# A nanobody against a SnoaL-like protein

The site on this SnoaL-like protein from Promicromonosporaceae mixes greasy side chains with acidic and basic ones. A binder must cover the nonpolar surface without stranding a charge or polar group away from water.

Target: MTTTRLSAHDLIDGWGRLWNGELGLAPWLVTDDFTIRFGNPALAADADALRGPEALAEFIGAFRAGRDGLRYATTVERSGPGHAVCVWRADDDAAGVRVGGIDVFDLGDDGRAAHVWSVTAGRPLA

Starting nanobody: QVQLVESGGGLVQAGGSLRLSCTASGYSIRFLDMAWYRQAPGKERELVAAIDVVGDINYADSVKGRFTISRDNTKNTVSLQMDSLKPEDTAVYYCNAEGDLYGTGKPEEFWGQGTQVTVSS

Predicted starting complex, target first:
Amino acid sequence: MTTTRLSAHDLIDGWGRLWNGELGLAPWLVTDDFTIRFGNPALAADADALRGPEALAEFIGAFRAGRDGLRYATTVERSGPGHAVCVWRADDDAAGVRVGGIDVFDLGDDGRAAHVWSVTAGRPLA
Amino acid sequence: QVQLVESGGGLVQAGGSLRLSCTASGYSIRFLDMAWYRQAPGKERELVAAIDVVGDINYADSVKGRFTISRDNTKNTVSLQMDSLKPEDTAVYYCNAEGDLYGTGKPEEFWGQGTQVTVSS
């Protein structure tokens, strides 16, 4: 049986779609033991206990509640053995939000994310 | 958009109790610091109680031991149990939510319309 490894490009593309509300993608993008750390303390209390794709999808859904206009886009991507990095931006004209950030992905054997460090900047970086 | 709606205010005798409730719609309060403020006629609005996203609680000195704040993130509700009420507790009580969800240093802030609490002798 042949198992196709998820490419870093497809992971990062799917990650953007996931944060844009395609919550069903989570099990295809992150490992069953997935964890995430946010630099923003407002998110950290809830997210530090988060484990796996179902919890991630629920978290993102709650985060997006009341933010219908919120849109994420990837602006830069890089990868190497066992890791990937994206530079992203998020915009919400109704809320006056224009931010950016960097996510670092620690990858499992099949190319899904096992861990993510996510840092938000107060402006787009690219 | 988010709206905060207070309930549970009213007229009560000194020594009595009331429970205020604030329900949010739109935004999830799990990412927000929640607080109760009050404002009596002719006075400045003042903090009564606050509960942050990790559950750390702070009370104004004038209400310690008498008031209890709590949050229920699954019902999107914050409550203020007010016991041993005194006439000086008479005020409009406001629900407040605040959070810097994007880490910009500029938090989003939301206020309810307020609910009147009147404590008679």

Numbering runs sequentially along each chain, not by an antibody scheme. All structures and outcomes here are computed, not measured at the bench. Each step alters the incumbent, the best design so far, and is judged against it.

## G26M and L32Y

In the binder's CDR1, Gly26 grazes the target's Ala65 and Gly66, while Leu32 has no steady partner. The variant is predicted to bind better and becomes the incumbent. Met26 rests on Gly66, and Tyr32 hydrogen-bonds to the target's Arg67 with a polarity leucine lacks. Either contact could explain the gain.

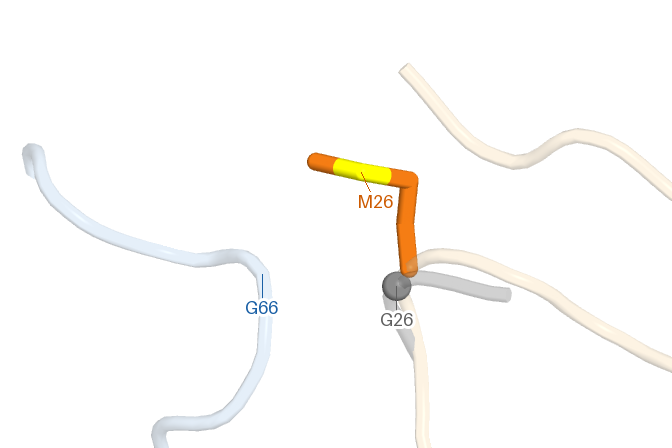
G26M beside the target's Gly66, with the old side chain gray, the new one orange and target residues blue. In every panel, a dashed line is a polar contact in that particular model; a bond that most other predictions lack is treated as absent in the text.

## F31L and D100Y

Phe31 lies against the target's Leu43, Phe59, Ala62 and Phe63; Asp100, in CDR3, makes a backbone hydrogen bond to the target's Asn40. The pair comes out far behind in the prediction, with no reliable pose. Leucine may underfill the hydrophobic patch, or tyrosine may disturb the loop.

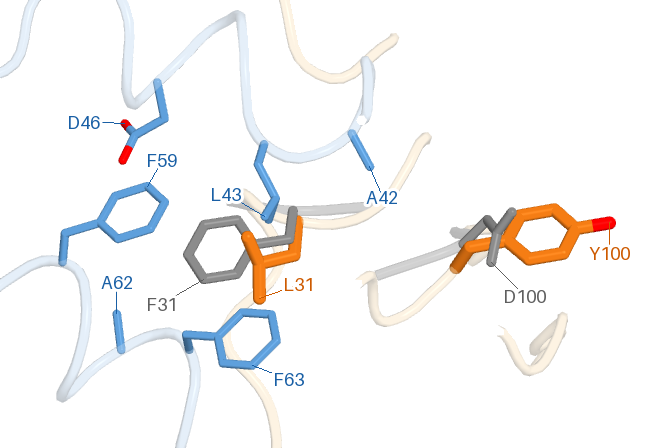
F31L and D100Y, overlaid on the incumbent's pose, near the target's Leu43, Phe59 and Phe63.

## R30H and G103H

Arg30 forms salt bridges with the target's Asp46 and Glu58 and leans on Ala62; Gly103 brushes the target's Asn40. This design is predicted to bind much more weakly. His30 hydrogen-bonds to Asp46 but misses Glu58, and His103 presses on the target's Asn40 and Thr120. Short and mostly neutral, histidine is probably a poor stand-in for arginine.

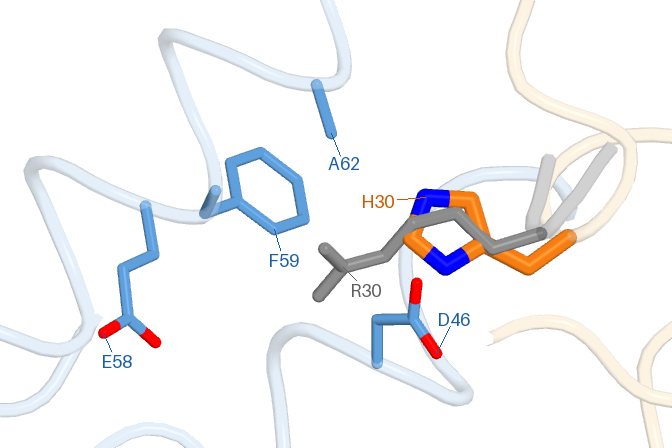
R30H with the target's Asp46, Glu58, Phe59 and Ala62.

## S28N and V53T

Ser28 sits against the target's Ala62, and Val53 in CDR2 skims its Pro41, Ala42 and Ala45. Predicted binding is essentially unchanged, so the incumbent stays. Asn28 keeps the Ala62 contact, Thr53 grazes Ala45, and the binder's Phe31 now meets the target's Asp46. Both substituted positions seem to tolerate modest polar replacements.

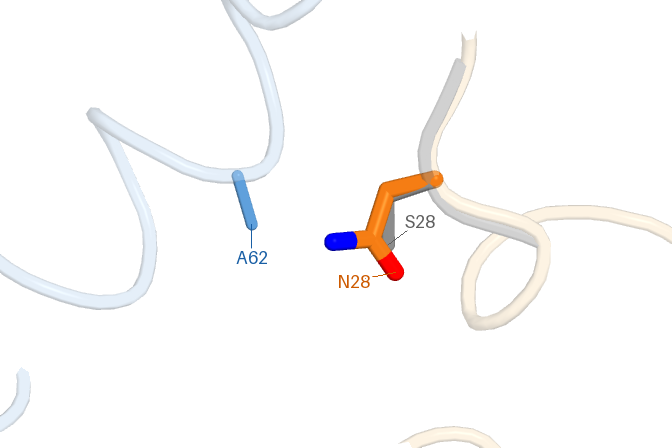
S28N next to the target's Ala62.

## R30T and Y102D

Arg30 pairs with the target's acids. Tyr102 nestles among the target's Phe63, Arg67, Leu70 and Val97, hydrogen-bonding to Arg67 and Asp92. The variant is predicted to bind far worse, and no convincing pose emerges. Threonine cannot form salt bridges, and aspartate would bring charge into a largely greasy pocket; either could be costly.

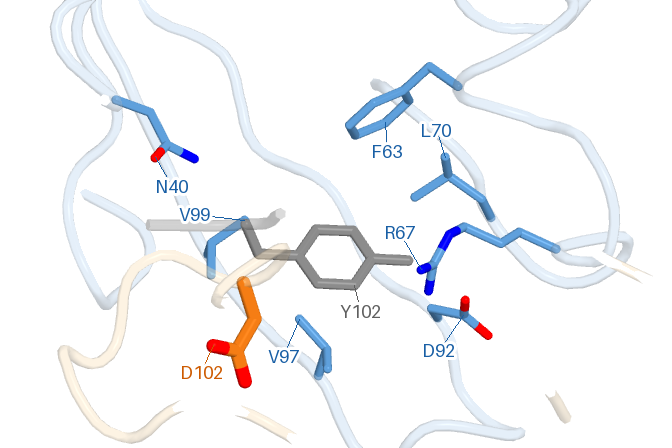
Y102D, overlaid on the incumbent's pose, among the target's Phe63, Arg67, Leu70 and Val97.

## V54G and E98K

Val54 only grazes the target's Ala45, and the binder's Glu98 has no lasting target contact. The prediction puts the variant about level with the incumbent, which is retained. Gly54 still skims Ala45, and Lys98 finds no partner. Even a charge reversal apparently matters little away from the contact surface.

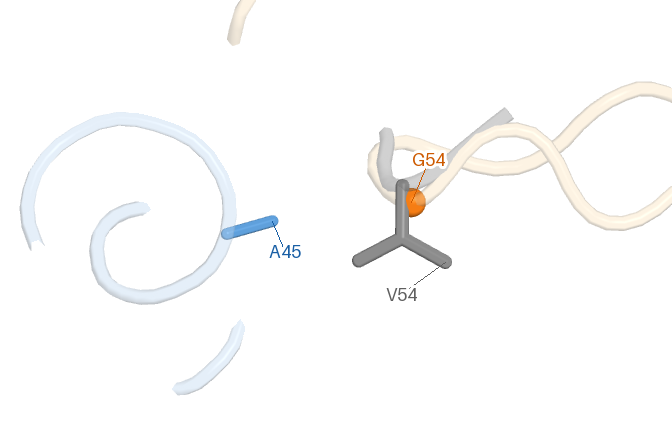
V54G near the target's Ala45.

## R30P and V54L

Arg30 bridges the target's Asp46 and Glu58, while Val54 lightly touches its Ala45. These substitutions come out far behind in the prediction. Pro30 merely brushes the target's Ala42 and Asp46, and Leu54 its Ala44 and Ala45. The binder's Tyr27 shifts from the target's Gly66 and Arg67 to Ala62, which Ser28 releases. Losing the salt bridges plausibly unseats CDR1.

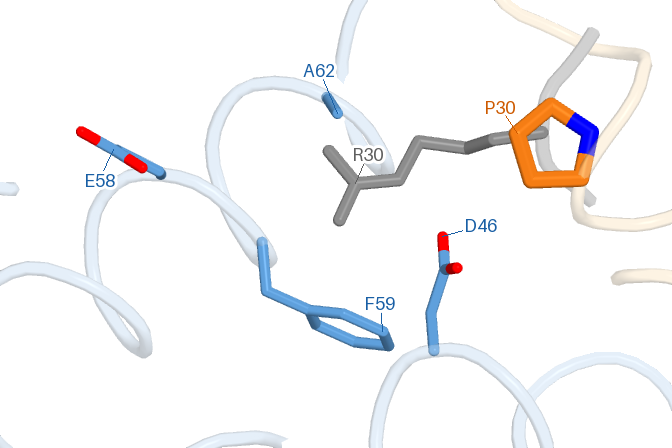
R30P with the target's Asp46, Glu58, Phe59 and Ala62.

## D100N and L101K

Both Asp100 and Leu101 make backbone hydrogen bonds to the target's Asn40, and Leu101 also covers its Phe63 and Arg67. Much weaker binding is predicted, without a dependable pose. Lysine would place a positive charge beside Arg67, a likely repulsion, though removing the charge of Asp100 may also hurt.

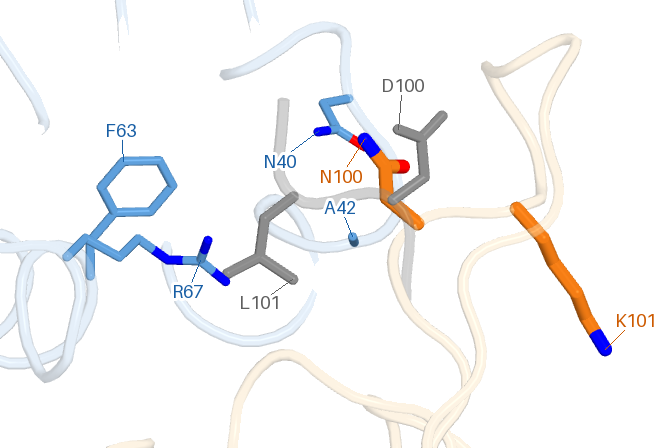
L101K and D100N, overlaid on the incumbent's pose, near the target's Asn40, Phe63 and Arg67.

## Y102A and T104Y

Tyr102 occupies the pocket by the target's Phe63, Leu70 and Val97; Thr104 skims the target's Val99 and Gly122. The result is predicted to bind far worse. Ala102 makes only glancing contacts, while Tyr104 lies along the target's Thr120, Ala121 and Gly122. A ring at the rim evidently cannot make up for one lost from the pocket.

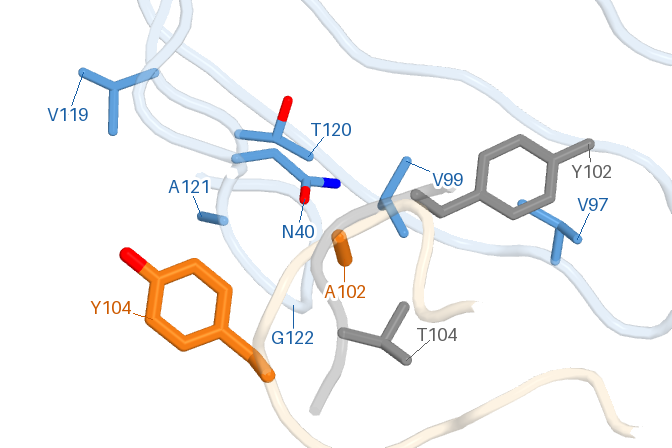
Y102A and T104Y by the target's Val97, Val99, Thr120 and Gly122.

## R30D and T104R

Arg30 engages the target's Asp46 and Glu58, and Thr104 lightly meets its Val99 and Gly122. In the prediction this pair falls far behind and yields no trustworthy pose. Aspartate facing acids should turn attraction into repulsion, although the bulky Arg104 may contribute.

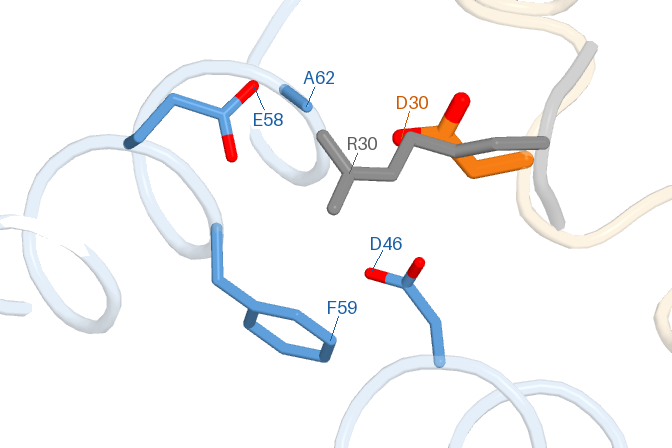
R30D, overlaid on the incumbent's pose, facing the target's Asp46 and Glu58.

## V54A and L101I

Val54 brushes the target's Ala45; Leu101 bonds through its backbone to the target's Asn40 and covers Phe63 and Arg67. The variant is predicted to bind more tightly, and both substitutions carry forward. Ala54 and Ile101 keep the same partners, so the contacts do not explain the gain. Isoleucine's branching might steady the loop.

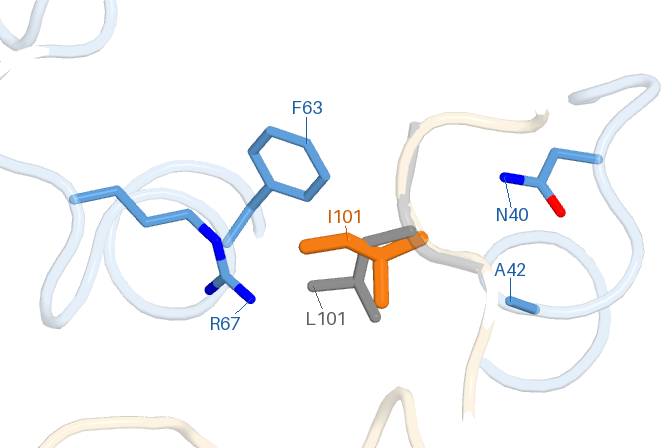
L101I with the target's Asn40, Ala42, Phe63 and Arg67.

## S28D and T104N

Ser28 rests on the target's Ala62, and Thr104 just reaches its Val99 and Gly122. This design comes out ahead in the prediction and becomes the incumbent. Asp28 stays on Ala62, while Asn104 settles more firmly against Val99 and Gly122. The binder's Arg30 adds packing on the target's Asp46, and Met26 stops packing against the target's Gly66. A snugger rim may help, but neither substitution is tested alone.

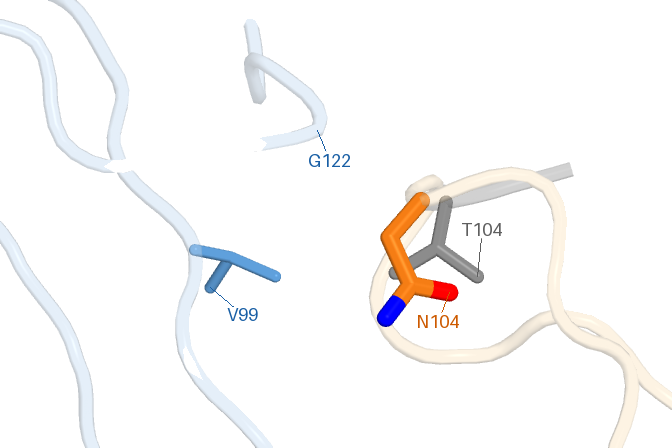
T104N against the target's Val99 and Gly122.

## Y27A and D100S

Tyr27 lies across the target's Gly66 and Arg67, and Asp100 has its backbone bond to the target's Asn40. The pair is predicted to bind much more weakly. Ser100 preserves that bond, but Ala27 only grazes the target's Ala65. The missing ring is the visible loss, though aspartate may have an unseen role.

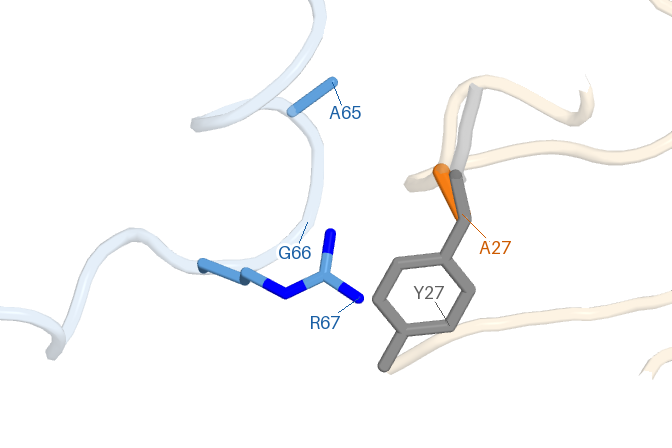
Y27A near the target's Ala65, Gly66 and Arg67.

## Y27P and R30G

Tyr27 covers the target's Gly66 and Arg67, while Arg30 holds its Asp46, Glu58 and Ala62. The substituted design is predicted to bind far worse. Pro27 has no steady contact, and Gly30 just skims the target's Ala42 and Asp46. CDR1 gives up both aromatic packing and salt bridges, which probably accounts for the drop.

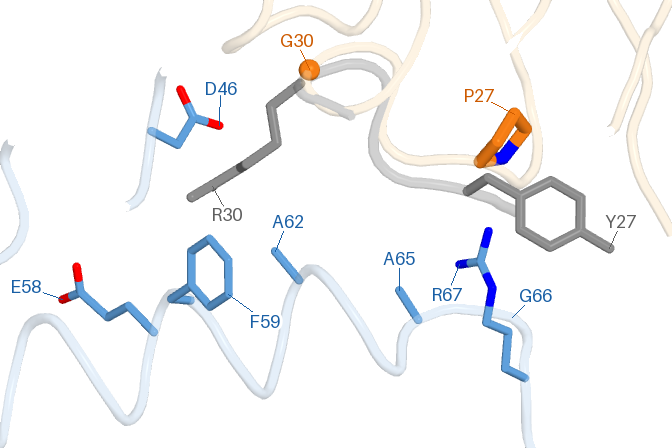
R30G and Y27P with the target's Asp46, Glu58, Gly66 and Arg67.

## D100T and E108D

Asp100 bonds through its backbone to the target's Asn40, and Glu108 in CDR3 forms a salt bridge with the target's Arg67. The prediction leaves this variant far behind. Thr100 keeps the backbone bond, whereas Asp108 scarcely reaches Arg67. An acid one methylene shorter seems unable to span the gap, though Thr100 may share responsibility.

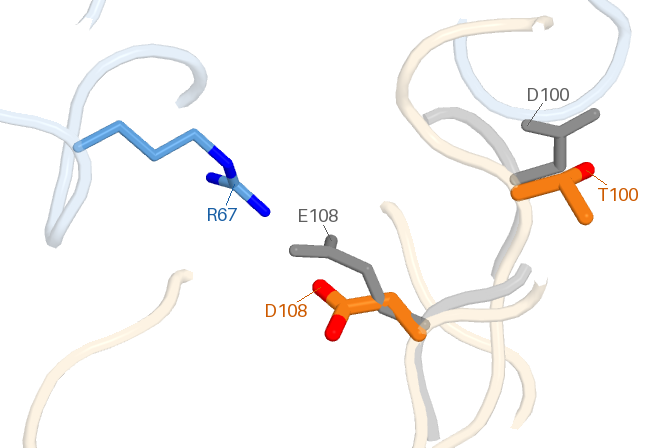
D100T and E108D with the target's Arg67.

## V53Y and Y102W

Val53 rests on the target's Ala45; Tyr102 contacts the target's Phe63, Leu70 and Val97 and hydrogen-bonds to Arg67. The variant is predicted to bind worse. Tyr53 spreads over the target's Pro41, Ala42 and Ala45, and Trp102 extends to its Ala90 and Val99. However, the hydrogen bond disappears, and the binder's Ile101 loses Arg67 too. Added bulk apparently does not repay the looser hold on that arginine.

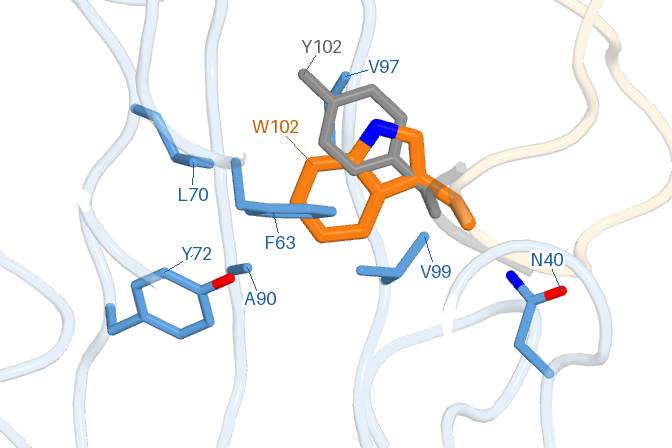
Y102W among the target's Phe63, Leu70, Ala90, Val97 and Val99.

## What the target asks of a binder

The best design carries G26M, S28D, L32Y, V54A, L101I and T104N. It has a confidently modelled interface and is predicted to bind far better than the starting nanobody.

Final nanobody: QVQLVESGGGLVQAGGSLRLSCTASMYDIRFYDMAWYRQAPGKERELVAAIDVAGDINYADSVKGRFTISRDNTKNTVSLQMDSLKPEDTAVYYCNAEGDIYGNGKPEEFWGQGTQVTVSS

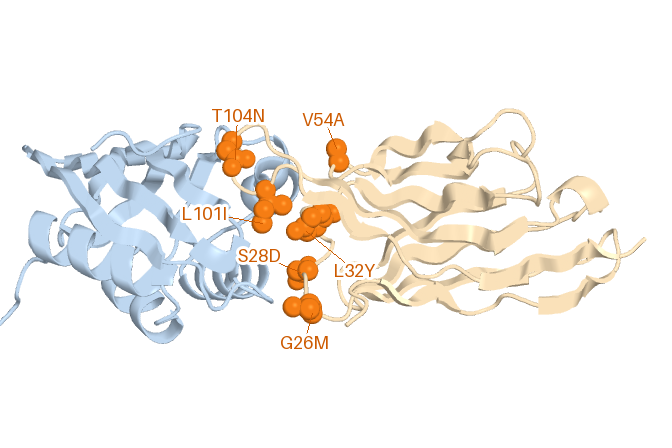
The final complex, with the target pale blue, the binder pale orange and side chains that differ from the start as orange spheres.

The predictions favor a hydrophobic core around the target's Phe63, supplied by the binder's Phe31, an aliphatic Ile101 and Tyr102. Charges complement the site on either side: the binder's Arg30 meets the target's Asp46 and Glu58, and its Glu108 reaches the target's Arg67. That arginine also takes packing from Tyr27 and hydrogen bonds from Tyr32 and Tyr102. Binder positions 100 and 101 make backbone bonds to the target's Asn40, and Met26 makes one to its Gly66.

Binder positions 28, 53, 54 and 104 appear to accept small or modest side chains. The predictions argue against replacing Arg30 or Asp100, removing the rings at 27, 31 or 102, putting charge at 101 or 102, enlarging 102, or shortening Glu108. Because every substitution comes paired with another, these preferences remain inferences, best supported where losses recur at the same position.